Side-chain preferences of a minibinder for a MoaB/Mog domain protein

The target is a MoaB/Mog domain-containing protein from the Peronosporaceae, and the sequence used may represent a single domain. Its site combines β-strands, which offer backbone hydrogen bonds, with flanking helices and loops that present both nonpolar and charged side chains. The binder is a 64-residue miniprotein with a helix and three strands.

Target sequence: MFRQGIDLKRVVVIPDEEDAIIKTVQELLDFVGPSGYVFTTGGIGPTHDDITYESIAKAFGVGVELHEPTFAAMKELGGEKFPKPPHDGSVKRMATLPVGCKVLPSSSWAPVAVVHNVYILPGVLSMVEDMLTFNEQLFVGVIVRVSTHVLLWKVAMWRR

Starting binder sequence: LYFSPRTARLVQRVVRAGQRIRRRNKGKTVTIDVDYDTGEYDADVVDNGNGDVENYNVFIVFSP

The predicted pose of the binder on its target:
């Protein structure tokens, strides 16, 4: 099995606003090309302030729609306590994903939605770790190179 | 993309650092370019004039 190395190239921190998300994802896609990986974190919760799915969809020129398998999985996990109509709008929102996206398996209620090479993750750090380790077998042979440079970068950023 | 528990924790550390950068730079866009081979980095800070926005998104980018 051949190993491919990828490096951390860029971290961008933006306000969670539609125009900022669209501009940033489009610039990052141009920056890395099709062989790169773009991860977003945050903005996938149940409220109207959670705009990541619709913003990424708009950046790719598509809409959003209820992803029935994701919603069904959420319903099964929630059991009898799962919201029922008309009180299920917030849960439906969390399963309303970019049209045509891929959905990777997850150990939790949240889907891992993927549009091209954009991986949409929650802002909860423990969920991010679990989702990446749960899907590791899909990426066998791709190595994320991490080094003392990443550690030094963290220390230097705190001094500024 | 191979994400052993060790590698996933390092990605988590990068996300956490980004959230700390957010707290120190409210209303700003922070772009950090990393040269993996030399260990150099370059940060660009743009003031958006929107210091009241509390929710932030952290983008993390990997490439060959």
């Amino acid at each position: 099995m051949f190993r491919q190395g990828i490096d951390l190239k860029r971290v961008v921190v933006i306000p969670d606003e539609e125009d900022a998300i669209i501009k940033t994802v489009q610039e990052l896609l141009d920056f890395v090309g099709p062989s790169g990986y773009v991860f977003t974190t945050g903005g996938i919760g149940p409220t109207h302030d959670d705009i990541t799915y619709e913003s990424i969809a708009k950046a790719f020129g598509v809409g959003v729609e209820l992803h029935e398998p994701t919603f069904a999985a959420m319903k099964e996990l929630g059991g009898e306590k799962f919201p029922k109509p008309p009180h299920d709008g917030s849960v439906k929102r969390m399963a309303t994903l970019p049209v045509g996206c891929k959905v990777l398996p997850s150990s939790s209620w949240a889907p891992v939605a993927v549009v091209h090479n954009v991986y949409i993750l929650p802002g909860v750090l423990s969920m991010v770790e679990d989702m990446l380790t749960f899907n590791e077998q899909l990426f066998v042979g791709v190595i994320v190179r991490v080094s003392t440079h990443v550690l030094l970068w963290k220390v230097a950023m705190w001094r500024r | 993309l191979y994400f052993s528990p060790r590698t996933a924790r390092l990605v988590q550390r990068v996300v956490r650092a980004g959230q700390r950068i957010r707290r120190r730079n409210k209303g700003k866009t922070v772009t950090i370019d990393v040269d993996y081979d030399t260990g150099e980095y370059d940060a660009d800070v743009v003031d958006n004039g929107n210091g009241d926005v509390e929710n932030y998104n952290v983008f993390i980018v990997f490439s060959p």

All structures here, and all gains, losses and ties in binding, are computed rather than measured. Each variant is made from, and compared with, the best design so far, called the parent sequence. Substitutions always refer to the binder.

1. The predicted effect of p.Ile60Val is neutral for binding. In the binder's third strand, either residue forms a backbone hydrogen bond with target Phe39, an interaction that should not need isoleucine's extra carbon. The parent sequence keeps Ile60.

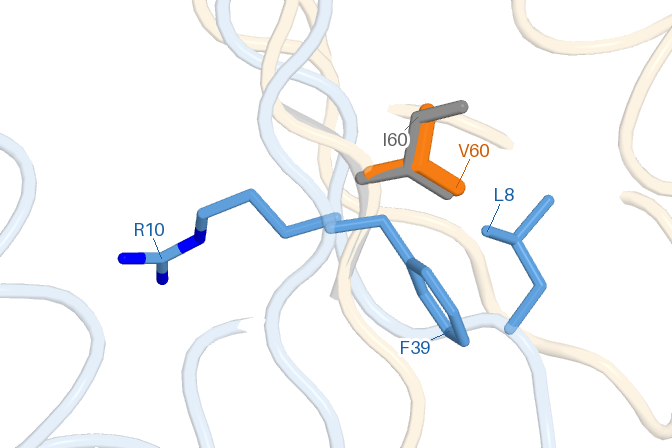
The p.Ile60Val site, with the old side chain gray, the new one orange, and target Leu8, Arg10 and Phe39 blue. Throughout, dashed lines are the polar contacts of just the one model drawn; the discussion ignores those that don't recur across predictions.

2. The pair p.Ile32Leu + p.Val61Asp greatly boosts predicted affinity. In the first strand, Leu32 rests against target Val11, whereas isoleucine met target Trp153 and Met157. In the third, Asp61 preserves the backbone pairing but gives up target Phe31 and Val38. This comparison cannot apportion the gain, and both substitutions are carried forward.

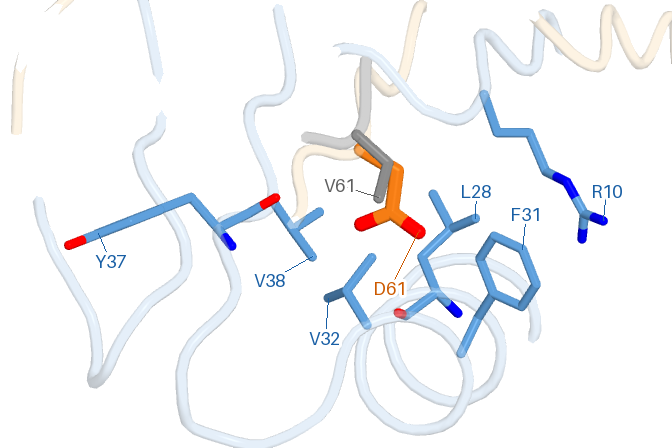
The p.Val61Asp site with target Arg10, Leu28, Phe31 and Val32.

3. The p.Phe59Val form is expected to grip the target far less tightly. The third-strand phenylalanine lies among target Ile14, Ile21, Thr24, Val25 and Leu28; with valine, no reliable bound arrangement emerges. A small side chain probably leaves this largely hydrophobic pocket underfilled. Phe59 stays.

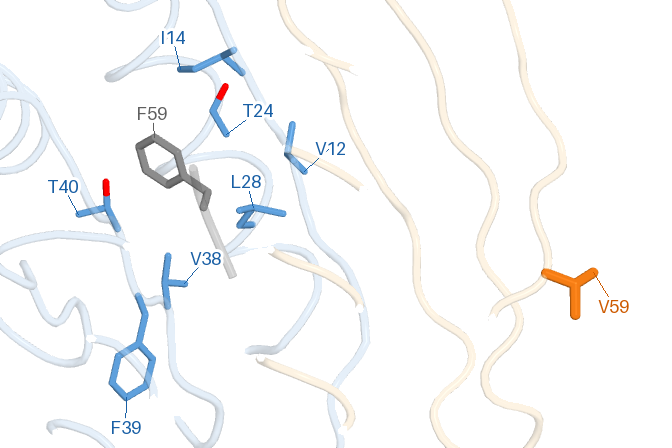
The p.Phe59Val variant overlaid on the parent's pose, with target Ile14, Thr24 and Leu28.

4. If p.Asn57Leu is introduced, the predicted verdict is essentially no change. This third-strand position trades hydrogen bonds to target Thr40 and Thr52 for packing against target Asp16, Ile21 and Gly42, while its backbone pairing persists. The exchange appears to balance, and Asn57 is retained.

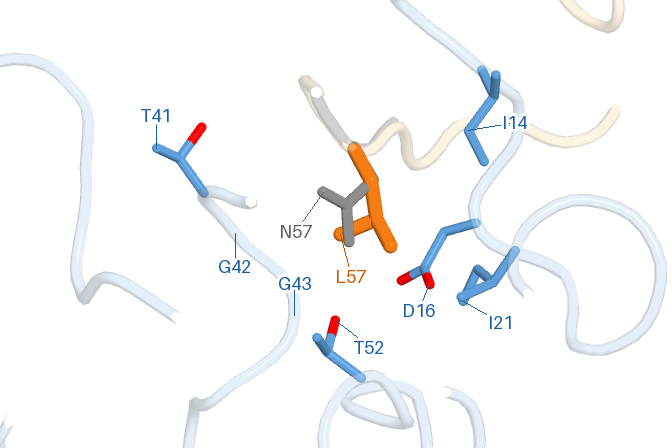
The p.Asn57Leu site with target Asp16, Ile21, Gly42 and Thr52.

5. For p.Arg22Lys, computed affinity declines sharply from the parent sequence. Arg22 reaches from the binder's helix to target Val13, but the lysine variant cannot be placed with confidence. Since both residues are positive, arginine's length or flat guanidinium group may matter, although the contact alone does not explain so large a loss. Arg22 stays.

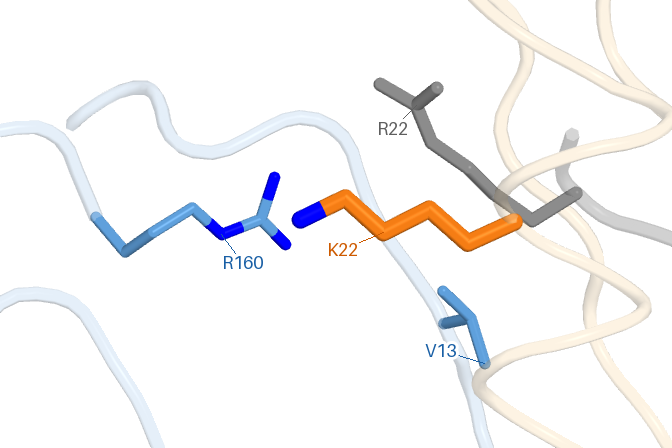
The p.Arg22Lys variant overlaid on the parent's pose, with target Val13 and Arg160.

6. The modelled effect of p.Leu32Tyr is strongly unfavorable. Leucine engages target Val11 through both backbone and side chain, whereas tyrosine leaves the binding geometry uncertain. Its rigid, hydroxyl-bearing ring may be too bulky beside the paired strands. Leu32 is kept.

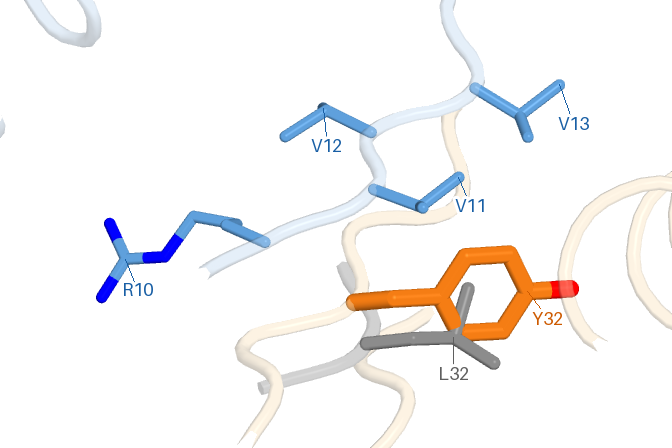
The p.Leu32Tyr variant overlaid on the parent's pose, with target Arg10 through Val13.

7. The p.Asp61Val reversion boosts predicted affinity. Valine regains target Phe31 while still touching target Arg10, Leu28 and Val32, a mostly nonpolar setting that presumably suits it better than a carboxylate. This becomes the parent sequence. It differs from the start only by p.Ile32Leu, which identifies leucine as the source of the earlier gain.

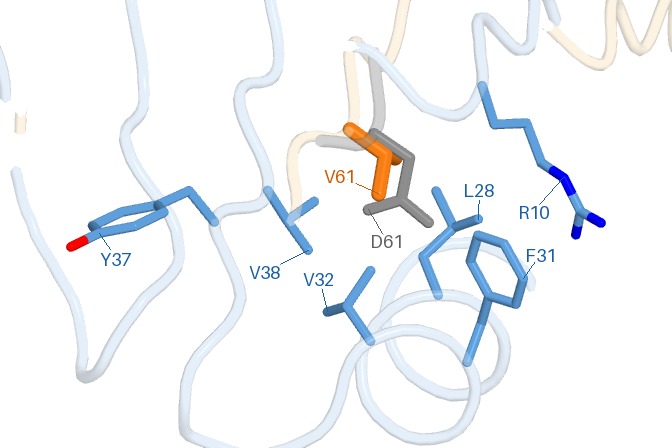
The p.Asp61Val site with target Arg10, Leu28, Phe31 and Val32.

8. The p.Asn50Tyr form is predicted to grip the target more tightly. Asparagine in this binder loop contacts only target Glu17. Tyrosine spreads across target Pro15, Glu17, Asp19 and Ala20, and the hydrogen bond moves from Glu17 to Asp19. A broad ring with a polar tip plausibly suits this partly acidic surface. Tyr50 is carried forward.

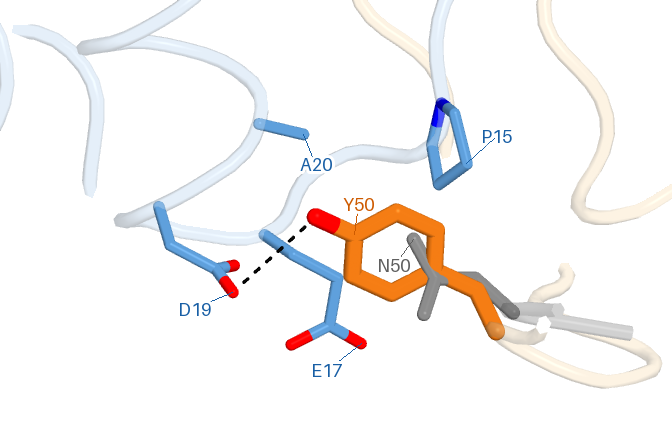
The p.Asn50Tyr site with target Pro15, Glu17, Asp19 and Ala20.

9. If p.Tyr36Ala + p.Val61Thr is introduced, binding is expected to stay about the same. In a binder loop, Ala36 keeps target Asp7 but loses target Leu8. Thr61 gives up packing with target Arg10 and Phe31 while adding a hydrogen bond to the Arg10 backbone, which may compensate. The separate effects are unresolved, and neither substitution is adopted.

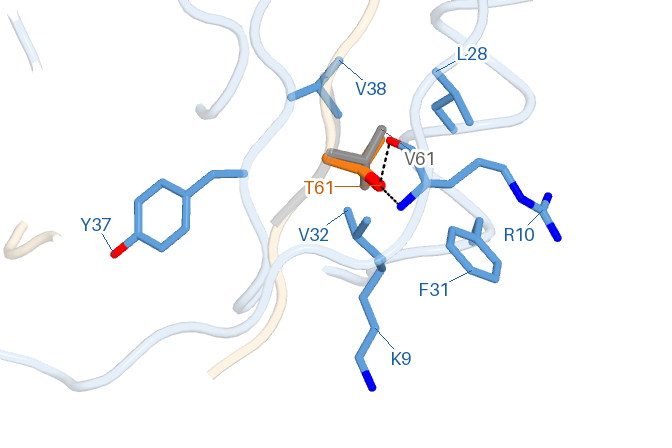
The p.Val61Thr site with target Arg10, Leu28, Phe31 and Val32.

10. For p.Phe62Asp, predicted affinity falls far below that of the parent sequence. The third-strand phenylalanine nestles among target Ile6, Asp7, Leu8, Tyr37, Phe39 and Met127. Aspartate merely grazes target Ile6, Asp7 and Lys9, and backbone pairing with target Tyr37 disappears. A short, charged group seems ill suited to this hydrophobic cluster. Phe62 stays.

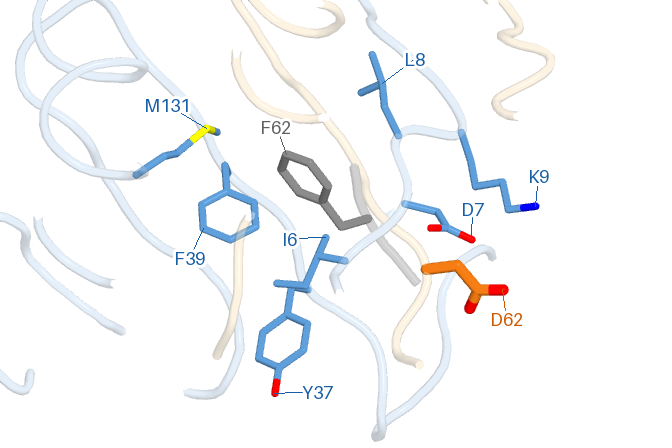
The p.Phe62Asp site with target Ile6, Leu8, Tyr37 and Phe39.

11. The computed effect of p.Thr31Tyr is neutral. This first-strand position leaves target Arg10 for target Val12 and Glu27, forming a hydrogen bond with the latter. The new contacts may simply offset the old, and Thr31 remains.

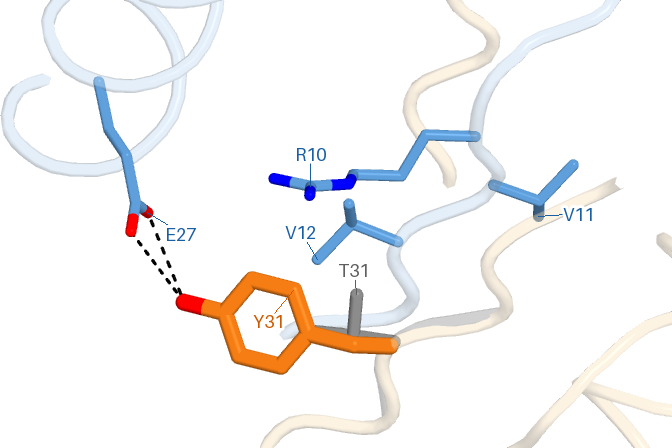
The p.Thr31Tyr site with target Arg10, Val12 and Glu27.

12. The p.Tyr56Lys substitution compromises predicted affinity. In the third strand, tyrosine lies against target Val13; lysine instead contacts target Asp16 and forms a salt bridge with target Asp50. Binder Leu32 also loses its packing with target Val11. The ion pair apparently fails to repay the lost nonpolar contact, and Tyr56 is kept.

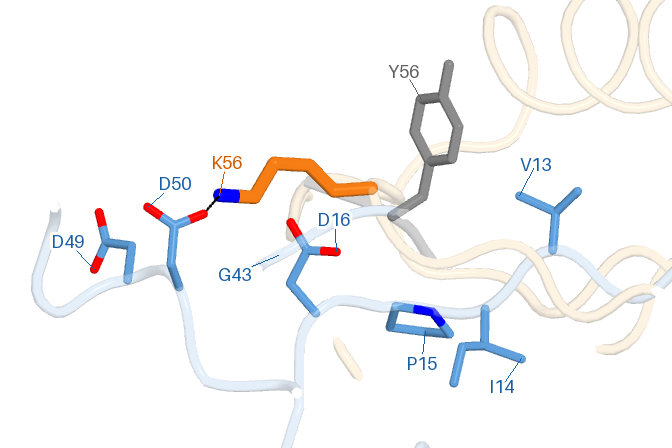
The p.Tyr56Lys site with target Val13, Asp16 and Asp50.

13. The p.Phe62Tyr form is modelled to grip the target less tightly. Tyrosine preserves the backbone pairing and most ring contacts but loses target Met127. Its hydroxyl is probably costly in these nonpolar surroundings, though less disruptive than aspartate. Phe62 again stays.

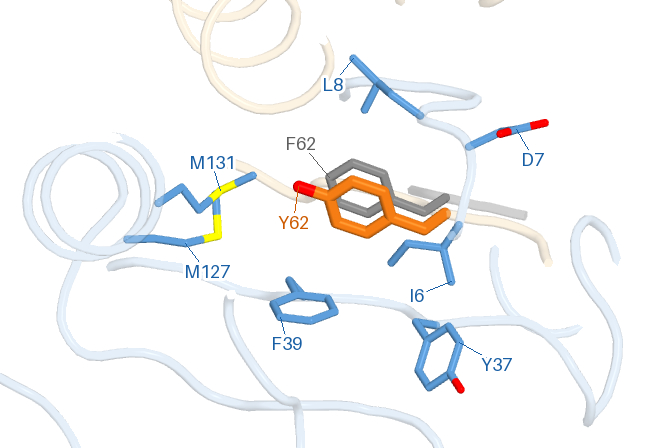
The p.Phe62Tyr site with target Tyr37, Phe39 and Met127.

14. With p.Pro64Asn, the predicted verdict is no appreciable change. The binder's terminal proline leans on target Ser35, whereas asparagine only brushes that residue and target Arg3, Gly5 and Ile6. The proline contact seems to contribute little. The parent sequence is unchanged.

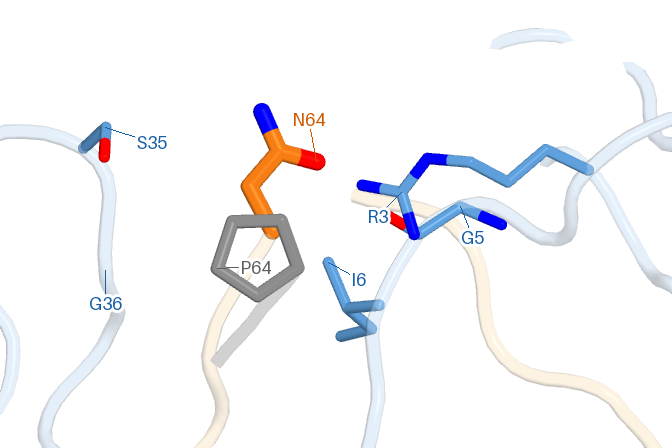
The p.Pro64Asn site with target Arg3, Gly5, Ile6 and Ser35.

15. For p.Ile60Phe, computed affinity shows no real departure from the parent sequence. The ring adds packing with target Leu8, Val11, Phe39 and Leu121, but binder Leu1 and Ala8 lose contacts elsewhere. Accommodating the bulk may cancel its benefit. Ile60 remains.

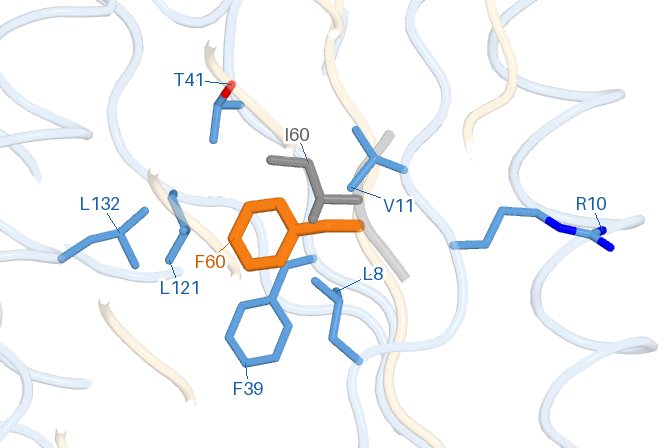
The p.Ile60Phe site with target Leu8, Val11, Phe39 and Leu121.

16. The expected effect of p.Pro64Ser is neutral for binding. Serine replaces proline's packing against target Ser35 with a hydrogen bond to that residue's backbone, again suggesting a tolerant chain end. Pro64 is retained.

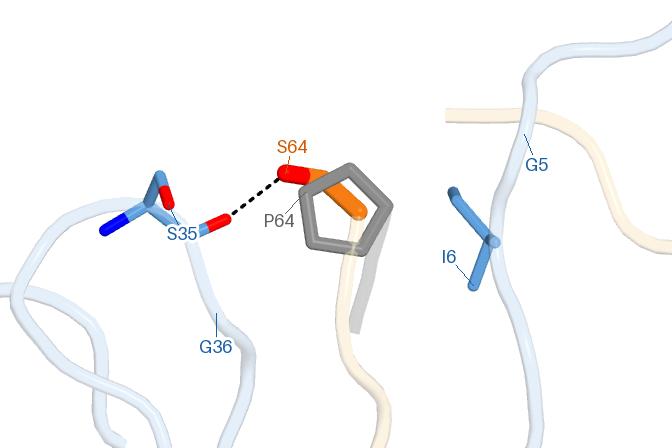
The p.Pro64Ser site with target Gly5, Ile6, Ser35 and Gly36.

The best design overall carries p.Ile32Leu + p.Asn50Tyr. It is predicted to bind far better than the start, with a confidently modelled interface.

Final binder sequence: LYFSPRTARLVQRVVRAGQRIRRRNKGKTVTLDVDYDTGEYDADVVDNGYGDVENYNVFIVFSP

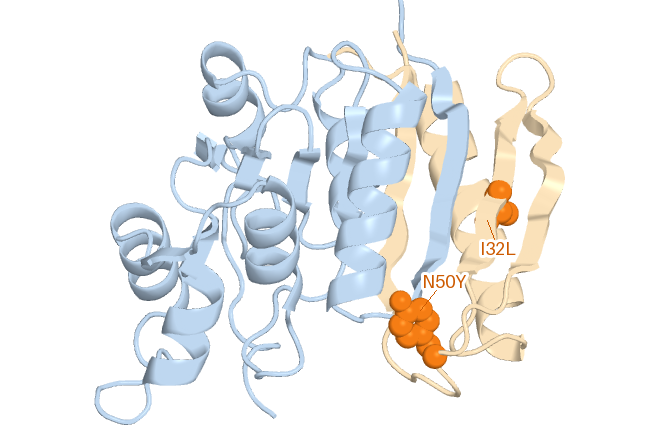
The final complex, with the target pale blue, the binder pale orange, and the p.Ile32Leu + p.Asn50Tyr side chains as orange spheres.

The predictions favor a binder whose first and third strands pair with the target's backbone and supply well-fitted nonpolar side chains. They prefer leucine at binder position 32, beside target Val11; phenylalanine at 59, against the target helix bearing Ile21 and Leu28; and phenylalanine at 62, among target Leu8, Tyr37 and Phe39. Elsewhere in the binder, they favor a small uncharged residue such as valine at 61, tyrosine at 50 over target Pro15 and Asp19, and Arg22 and Tyr56 against target Val13. Binder positions 31, 57, 60 and 64 tolerate the alternatives tried without predicted gain. The changes to avoid, on these predictions, are a small residue at 59, a bulky ring at 32, lysine at 22 or 56, a carboxylate at 61 or 62, and even an added ring hydroxyl at 62.